The target was a DUF1653 domain-containing protein.

Target sequence: MSPTKFKPGDKVRCVGSRGYLFTTGKVYVVEKYIPETHHEHFTWPDYVSVVDDAGRRVECHASRFVRA

Starting nanobody sequence: QWQLVESGGGLVQAGGSLRLSCTASGFIGDIAAMGWYRQTAGNEREWVAFIDFLGKTTYADSVKGRFTISRDNAKNTVYLQMNSLKPEDTAVYYCAAFAYVLGVGYKYWGQGTPVTVSS

This is the structural model for those sequences.
Amino acid sequence: MSPTKFKPGDKVRCVGSRGYLFTTGKVYVVEKYIPETHHEHFTWPDYVSVVDDAGRRVECHASRFVRA
Amino acid sequence: QWQLVESGGGLVQAGGSLRLSCTASGFIGDIAAMGWYRQTAGNEREWVAFIDFLGKTTYADSVKGRFTISRDNAKNTVYLQMNSLKPEDTAVYYCAAFAYVLGVGYKYWGQGTPVTVSS
């Protein structure tokens, strides 16, 4: 089962900002949640879409966030 | 613009070993998985091995027990250790990476590194 970890509107705290314009410890709002899905030879991890510190919508691993 | 940069190909005798590496240079997003395909003349690219975000590995039957894929997360680099090489392993080896961009999953390719295994 691929439960929904987050949903649009959830407030989440960044715990890993490497490679993104995020601030560790800052709260963001989930725009979209993309659940884990199986591909032919590997499993895509779950992703979230959030607005970064520059105002751009980006996708990243959901594991960068915890519920605020 | 980011790219996949392969190295480590070359000429080797049957029974020998090679280690390929691939770095996601300049990448600015999270990668879901990286791995290797190979291609011989006149054929489609054949899956060889993948390693996902969590370090889980998968291998084509033809290389199990001989090839090992590994990852250095700090460098966005994957390695393919190829042992007990056979002439049928001769191919161009392509690094591949998978990532979401704007809600769409993409597969990205390196330029390829040739491997020749002589008998």

All structures and binding effects described here were predicted by computation, and none was measured.

The first variant carried D30T in the nanobody's CDR1 (numbering is sequential along each chain) and was expected to reduce affinity sharply. In the starting design, D30 formed a salt bridge with target R64, hydrogen-bonded to the backbone of H61 and nestled against Y20 and C60, while its own backbone bonded to target Y20 and Y47. With threonine, the nanobody could not be placed reliably, suggesting that a neutral hydroxyl was a poor substitute for the carboxylate.

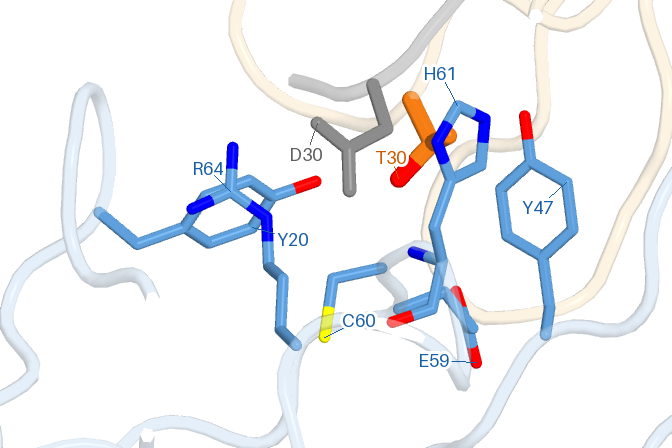
D30T laid onto the earlier pose, with the old side chain gray, the new one orange, and target residues including Y20, H61 and R64 blue. Throughout, dashed lines are the polar contacts of just the one model drawn; only those that persist from model to model count as bonds in the text.

D30I was also expected to reduce affinity greatly relative to the start. Isoleucine is branched like threonine but wholly nonpolar, offering nothing to the charge of target R64 or the backbone of H61. No dependable binding geometry emerged.

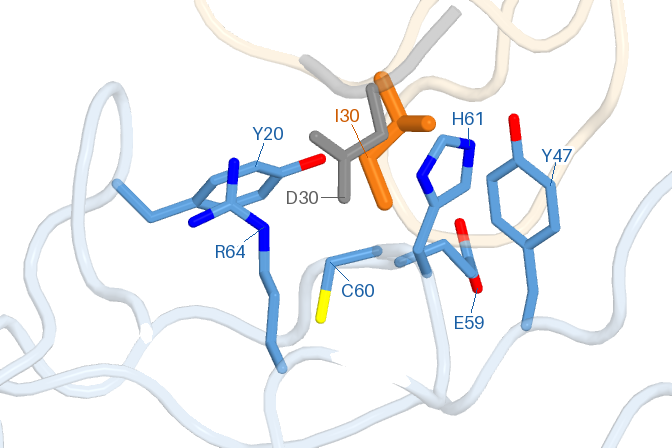
D30I overlaid on the earlier pose, among target Y20, Y47, H61 and R64.

With D30L, the prediction was again for much reduced affinity, and the complex was left uncertain. Leucine branches farther from the backbone, so branching at the first side-chain carbon could not alone explain these losses. The missing carboxylate was the likelier common cause.

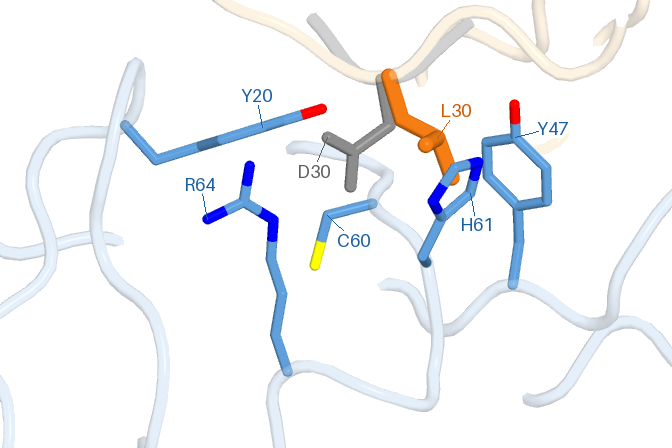
D30L superimposed on the earlier pose, beside target Y20, C60, H61 and R64.

F98Y, in CDR3, was expected to leave affinity about where it started. The phenylalanine lay against target F42 and W44, and tyrosine preserved that aromatic packing while also reaching H39. The added contact brought no evident benefit, and the starting design remained the current lead.

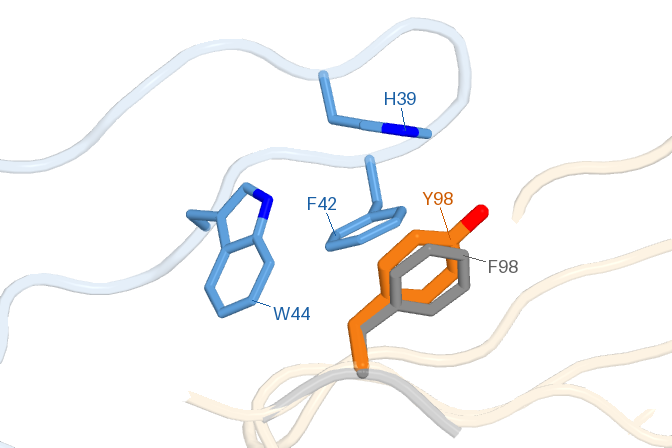
F98Y with target H39, F42 and W44.

The CDR2 swap L54Y was expected to enhance affinity. Leucine had made no consistent contact, whereas tyrosine hydrogen-bonded to target E36 and rested against E36, T43 and P45. Its longer reach probably mattered, with a ring to cover the proline and a hydroxyl suited to the glutamate. Although the backbone bond from binder G103 to target E59 was lost, this variant became the current lead.

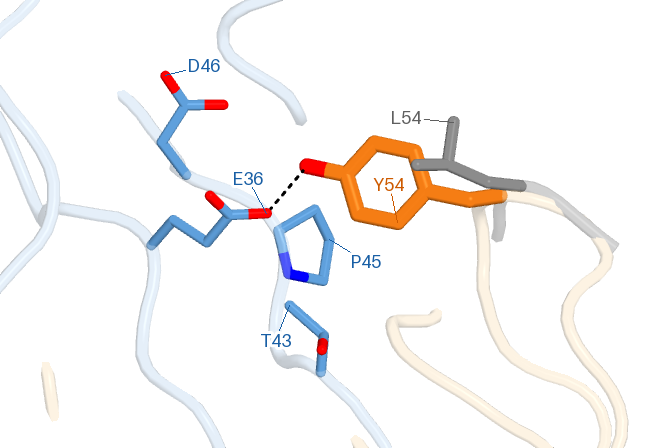
L54Y with target E36, T43, P45 and D46.

On that background, F53H made no appreciable difference to predicted affinity. Histidine kept the phenylalanine's contacts with target P45 and H61 and added a hydrogen bond to H61. A polar group must give up water to form such a bond, which may explain why the trade came out even. The swap was not kept.

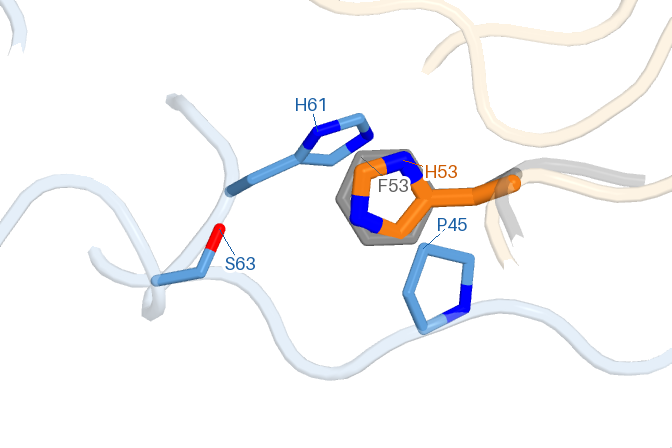
F53H beside target P45, H61 and S63.

Affinity was likewise expected to hold steady with F53Y. The ring still lay against target P45 and H61, the tyrosine hydrogen-bonded to S63, and binder G103 regained its bond to target E59. Since phenylalanine, histidine and tyrosine fared alike, the shared ring packing seemed more important than any added polar contact. The current lead retained F53.

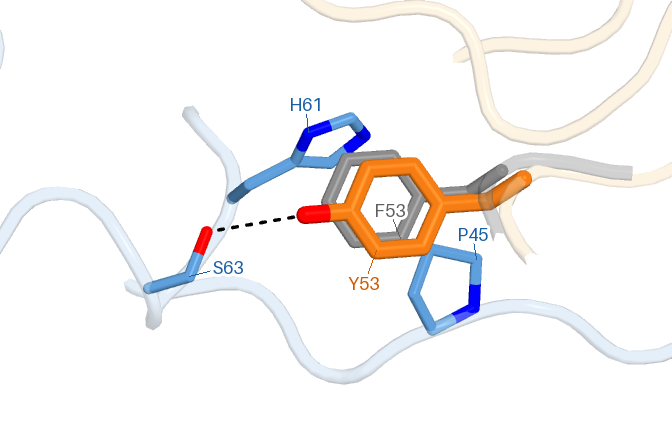
F53Y beside target P45, H61 and S63.

F98Y was tried again, now alongside Y54, and predicted affinity was essentially unchanged. As before, tyrosine added target H39 to the contacts with F42 and W44. Elsewhere, binder G103 recovered its bond to target E59 while binder F50 lost contact with target H41. The swap was again left behind.

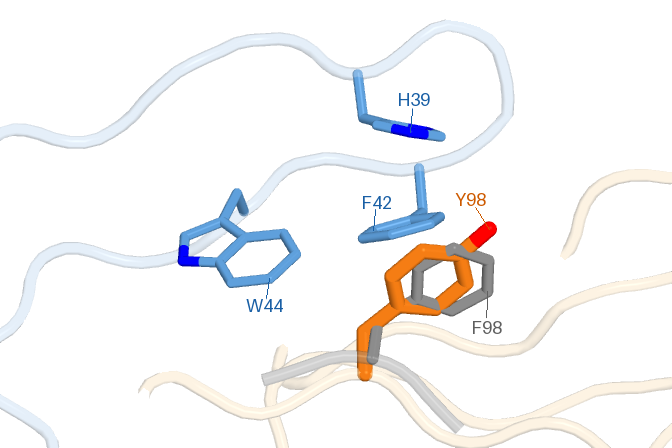
F98Y in the Y54 background, with target H39, F42 and W44.

Back in CDR1, G29L was expected to reduce affinity severely. The glycine had only grazed target Y20, yet the leucine variant had no trustworthy placement on the target. A bulky side chain may have crowded this spot or disturbed the loop next to binder D30, but the contacts did not settle the cause.

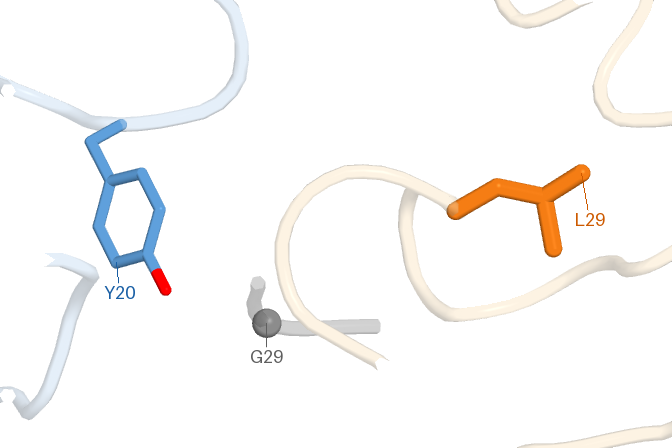
G29L laid onto the earlier pose, near target Y20.

D30A was expected to reduce affinity relative to the current lead. Alanine retained the backbone bond to target Y47 and touched Y47 and H61, but gave up the salt bridge to R64 and the hydrogen bonds to Y20 and the H61 backbone. The bond from binder G103 to target E59 returned. A methyl group apparently fitted the site without replacing the aspartate's polar interactions.

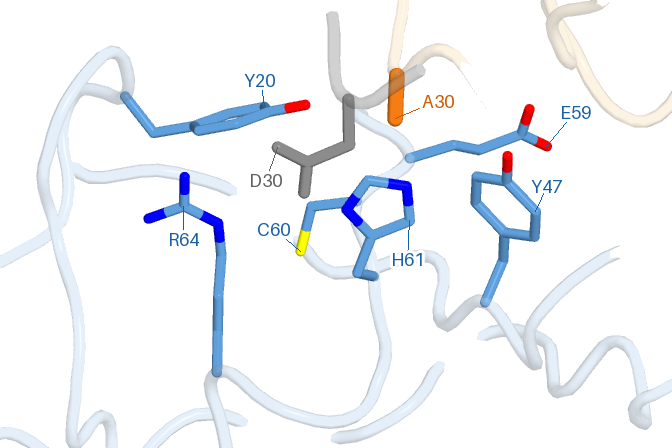
D30A among target Y20, Y47, H61 and R64.

A large reduction in affinity was predicted for I31S. Isoleucine had bonded to target H61 through its backbone, whereas serine lost that bond and only brushed W44 and Y47. The effect spread: binder A32 lost its packing with target P45, and binder Y54 its packing with target E36 and T43, though the G103 backbone bond reappeared. The isoleucine side chain may therefore have been holding CDR1 in shape.

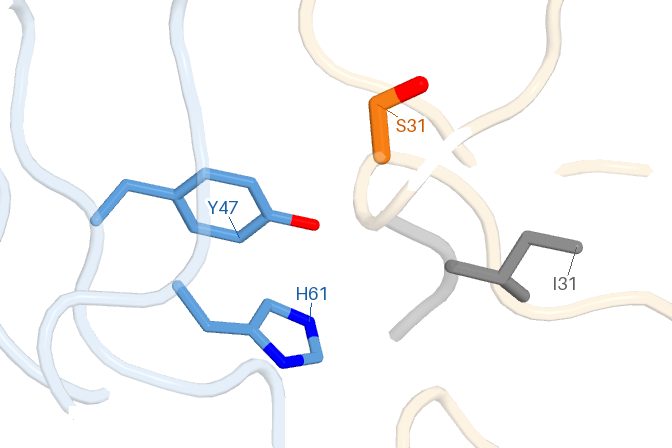
I31S with target Y47 and H61.

D30S was expected to reduce affinity steeply. Serine stayed near target Y20, Y47, E59, C60 and H61 but made only glancing contact, without the aspartate's salt bridge or hydrogen bonds. Backbone bonds gained from binder G29 to target Y20 and from binder G103 to target E59 did not compensate. Being small and polar was evidently not enough.

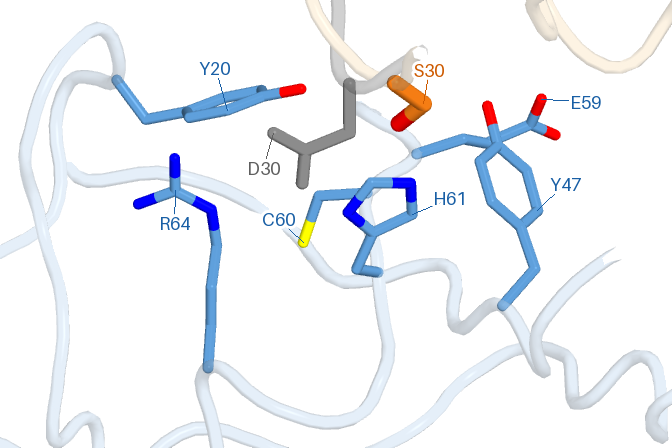
D30S among target Y20, Y47, H61 and R64.

The next variant combined G29V with F50D in CDR2, and together they were expected to reduce affinity. Valine, like glycine, scarcely met target Y20. F50 had lain against target H41 and F42, while aspartate kept only the F42 contact, and binder G103 again bonded to target E59. Putting a charge in place of a ring beside this aromatic patch was a plausible cost, but neither swap was tested alone.

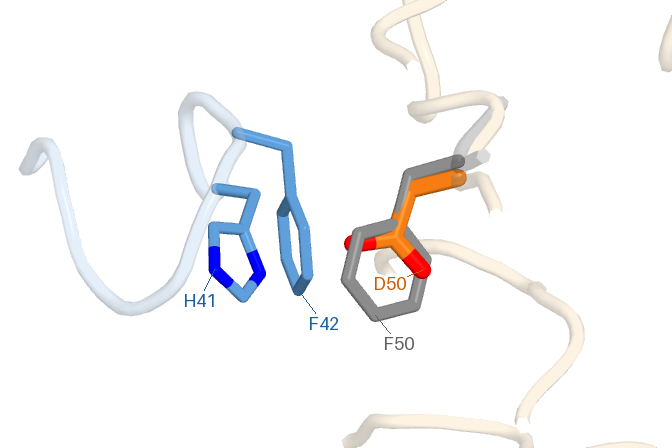
F50D with target H41 and F42.

Pairing D30Q with the CDR2 swap T58S was expected to reduce affinity by a wide margin. The complex could not be modelled with confidence. Glutamine is longer than aspartate and lacks the charge that paired with target R64, while serine could in principle have kept threonine's hydrogen bond to the backbone of target H41. The earlier variants pointed toward D30Q, although a contribution from T58S could not be excluded.

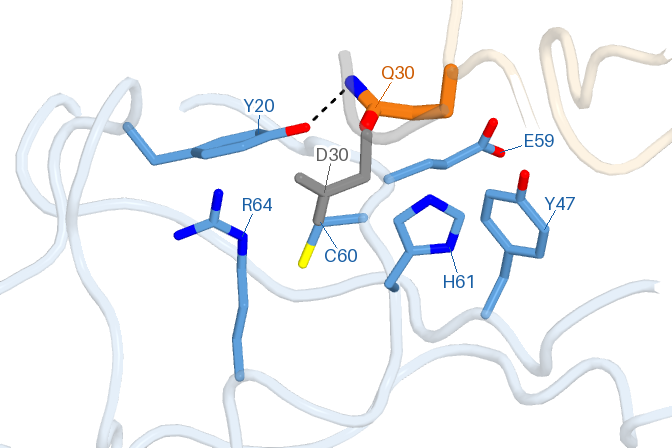
D30Q with target Y20, Y47, H61 and R64.

For D30K together with V101R in CDR3, the expectation was greatly reduced affinity, and no reliable arrangement was found. Lysine would have brought a positive charge toward target R64, where aspartate had supplied a negative one. V101 had only skimmed target E59, and whether arginine could pair with that glutamate remained unknown.

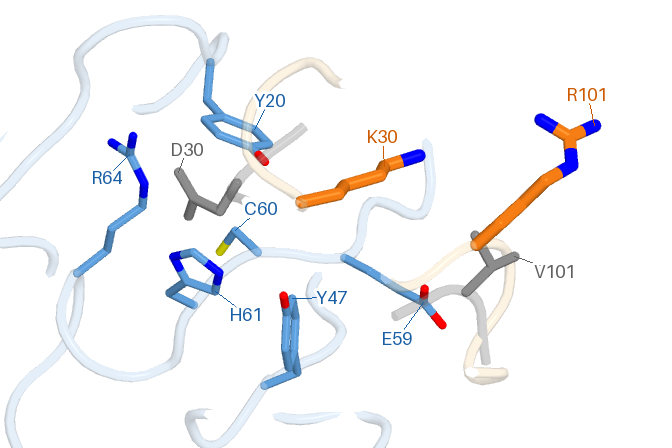
D30K and V101R with target residues including Y20, E59, H61 and R64.

The CDR3 swaps Y100L and G103Y jointly left predicted affinity about the same. Leucine kept the contacts of Y100 with target I34 and Y47 but lost W44. At position 103, where glycine had hardly engaged target E59, tyrosine spread across K32, I34, S49 and E59, hydrogen-bonding to S49 and, through its backbone, to E59. Binder Y54 also lost touch with target T43. Gains and losses may have cancelled, and the pair was not carried forward.

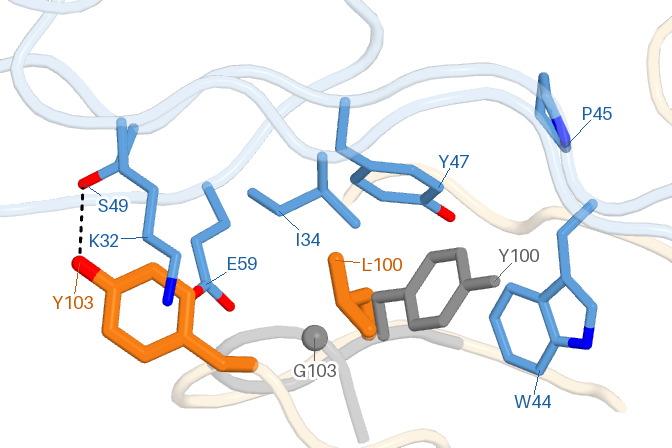
Y100L and G103Y with target K32, I34, W44, Y47, S49 and E59.

Y106N, farther along CDR3, was expected to enhance affinity and became part of the current lead. Both tyrosine and asparagine made only marginal contact with target W44, and the visible gain lay elsewhere, with binder A32 settling against target Y47. Removing a large ring might have let the loops sit more comfortably, but the contacts at position 106 did not explain the result.

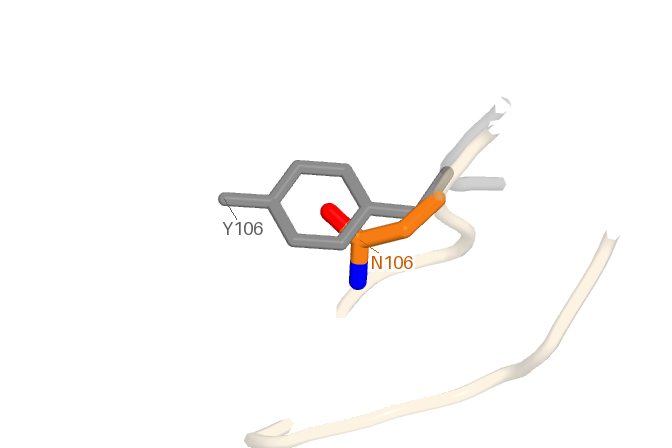
Y106N, with no target residue close enough to be drawn.

K56S in CDR2 and L102G in CDR3 were together expected to enhance affinity, and both were kept. Neither lysine nor serine at position 56 engaged the target steadily, and glycine made the same backbone bond to target E59 as leucine had. Binder A32 lost its packing against target Y47, as did binder Y100 against target W44, so the contacts offered no clear reason for the gain. Glycine may have eased the CDR3 turn, but the credit could not be divided between the swaps.

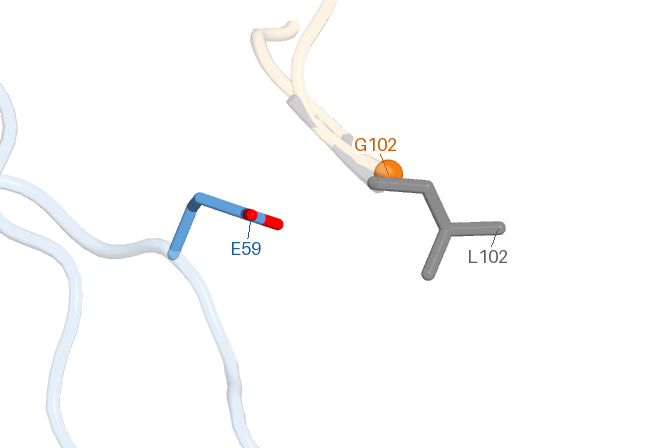
L102G with target E59.

This variant, carrying L54Y, K56S, L102G and Y106N, was the best overall. Its interface was modelled with confidence, and its predicted affinity was far better than that of the start.

Final nanobody sequence: QWQLVESGGGLVQAGGSLRLSCTASGFIGDIAAMGWYRQTAGNEREWVAFIDFYGSTTYADSVKGRFTISRDNAKNTVYLQMNSLKPEDTAVYYCAAFAYVGGVGNKYWGQGTPVTVSS

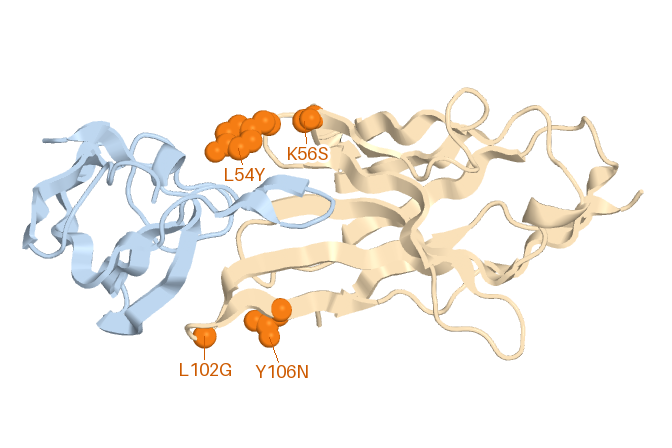
The whole final complex, with the target pale blue, the binder pale orange and the side chains that differ from the start as orange spheres.

Above all, the predictions favored aspartate at binder position 30, paired with target R64 and the backbone of H61. Every variant that replaced it fared worse, whether the substitute was small, polar, hydrophobic or positive. On either side they favored glycine at 29 and isoleucine at 31, probably to preserve a CDR1 shape whose backbone could bond to target Y20, Y47 and H61.

Around that anchor, the favored binder presented aromatic rings: framework W47 against target H41, F50 against H41 and F42, F98 against F42 and W44, F53 against P45 and H61, and Y100 against I34, Y47 and E59. Tyrosine at 54, reaching target E36, T43 and P45, gave the gain most readily explained by contacts. Binder T58 bonded to the backbone of target H41, and glycines at 102 and 103 offered their backbones to target E59. Asparagine was preferred to tyrosine at 106, while S56 was supported only in combination with G102. Extra polar groups on the rings at 53 and 98 were tolerated without benefit. The predictions argued against losing the carboxylate at 30, adding leucine's bulk at 29, shrinking 31 to serine and, less certainly, exchanging the ring at 50 for an acid.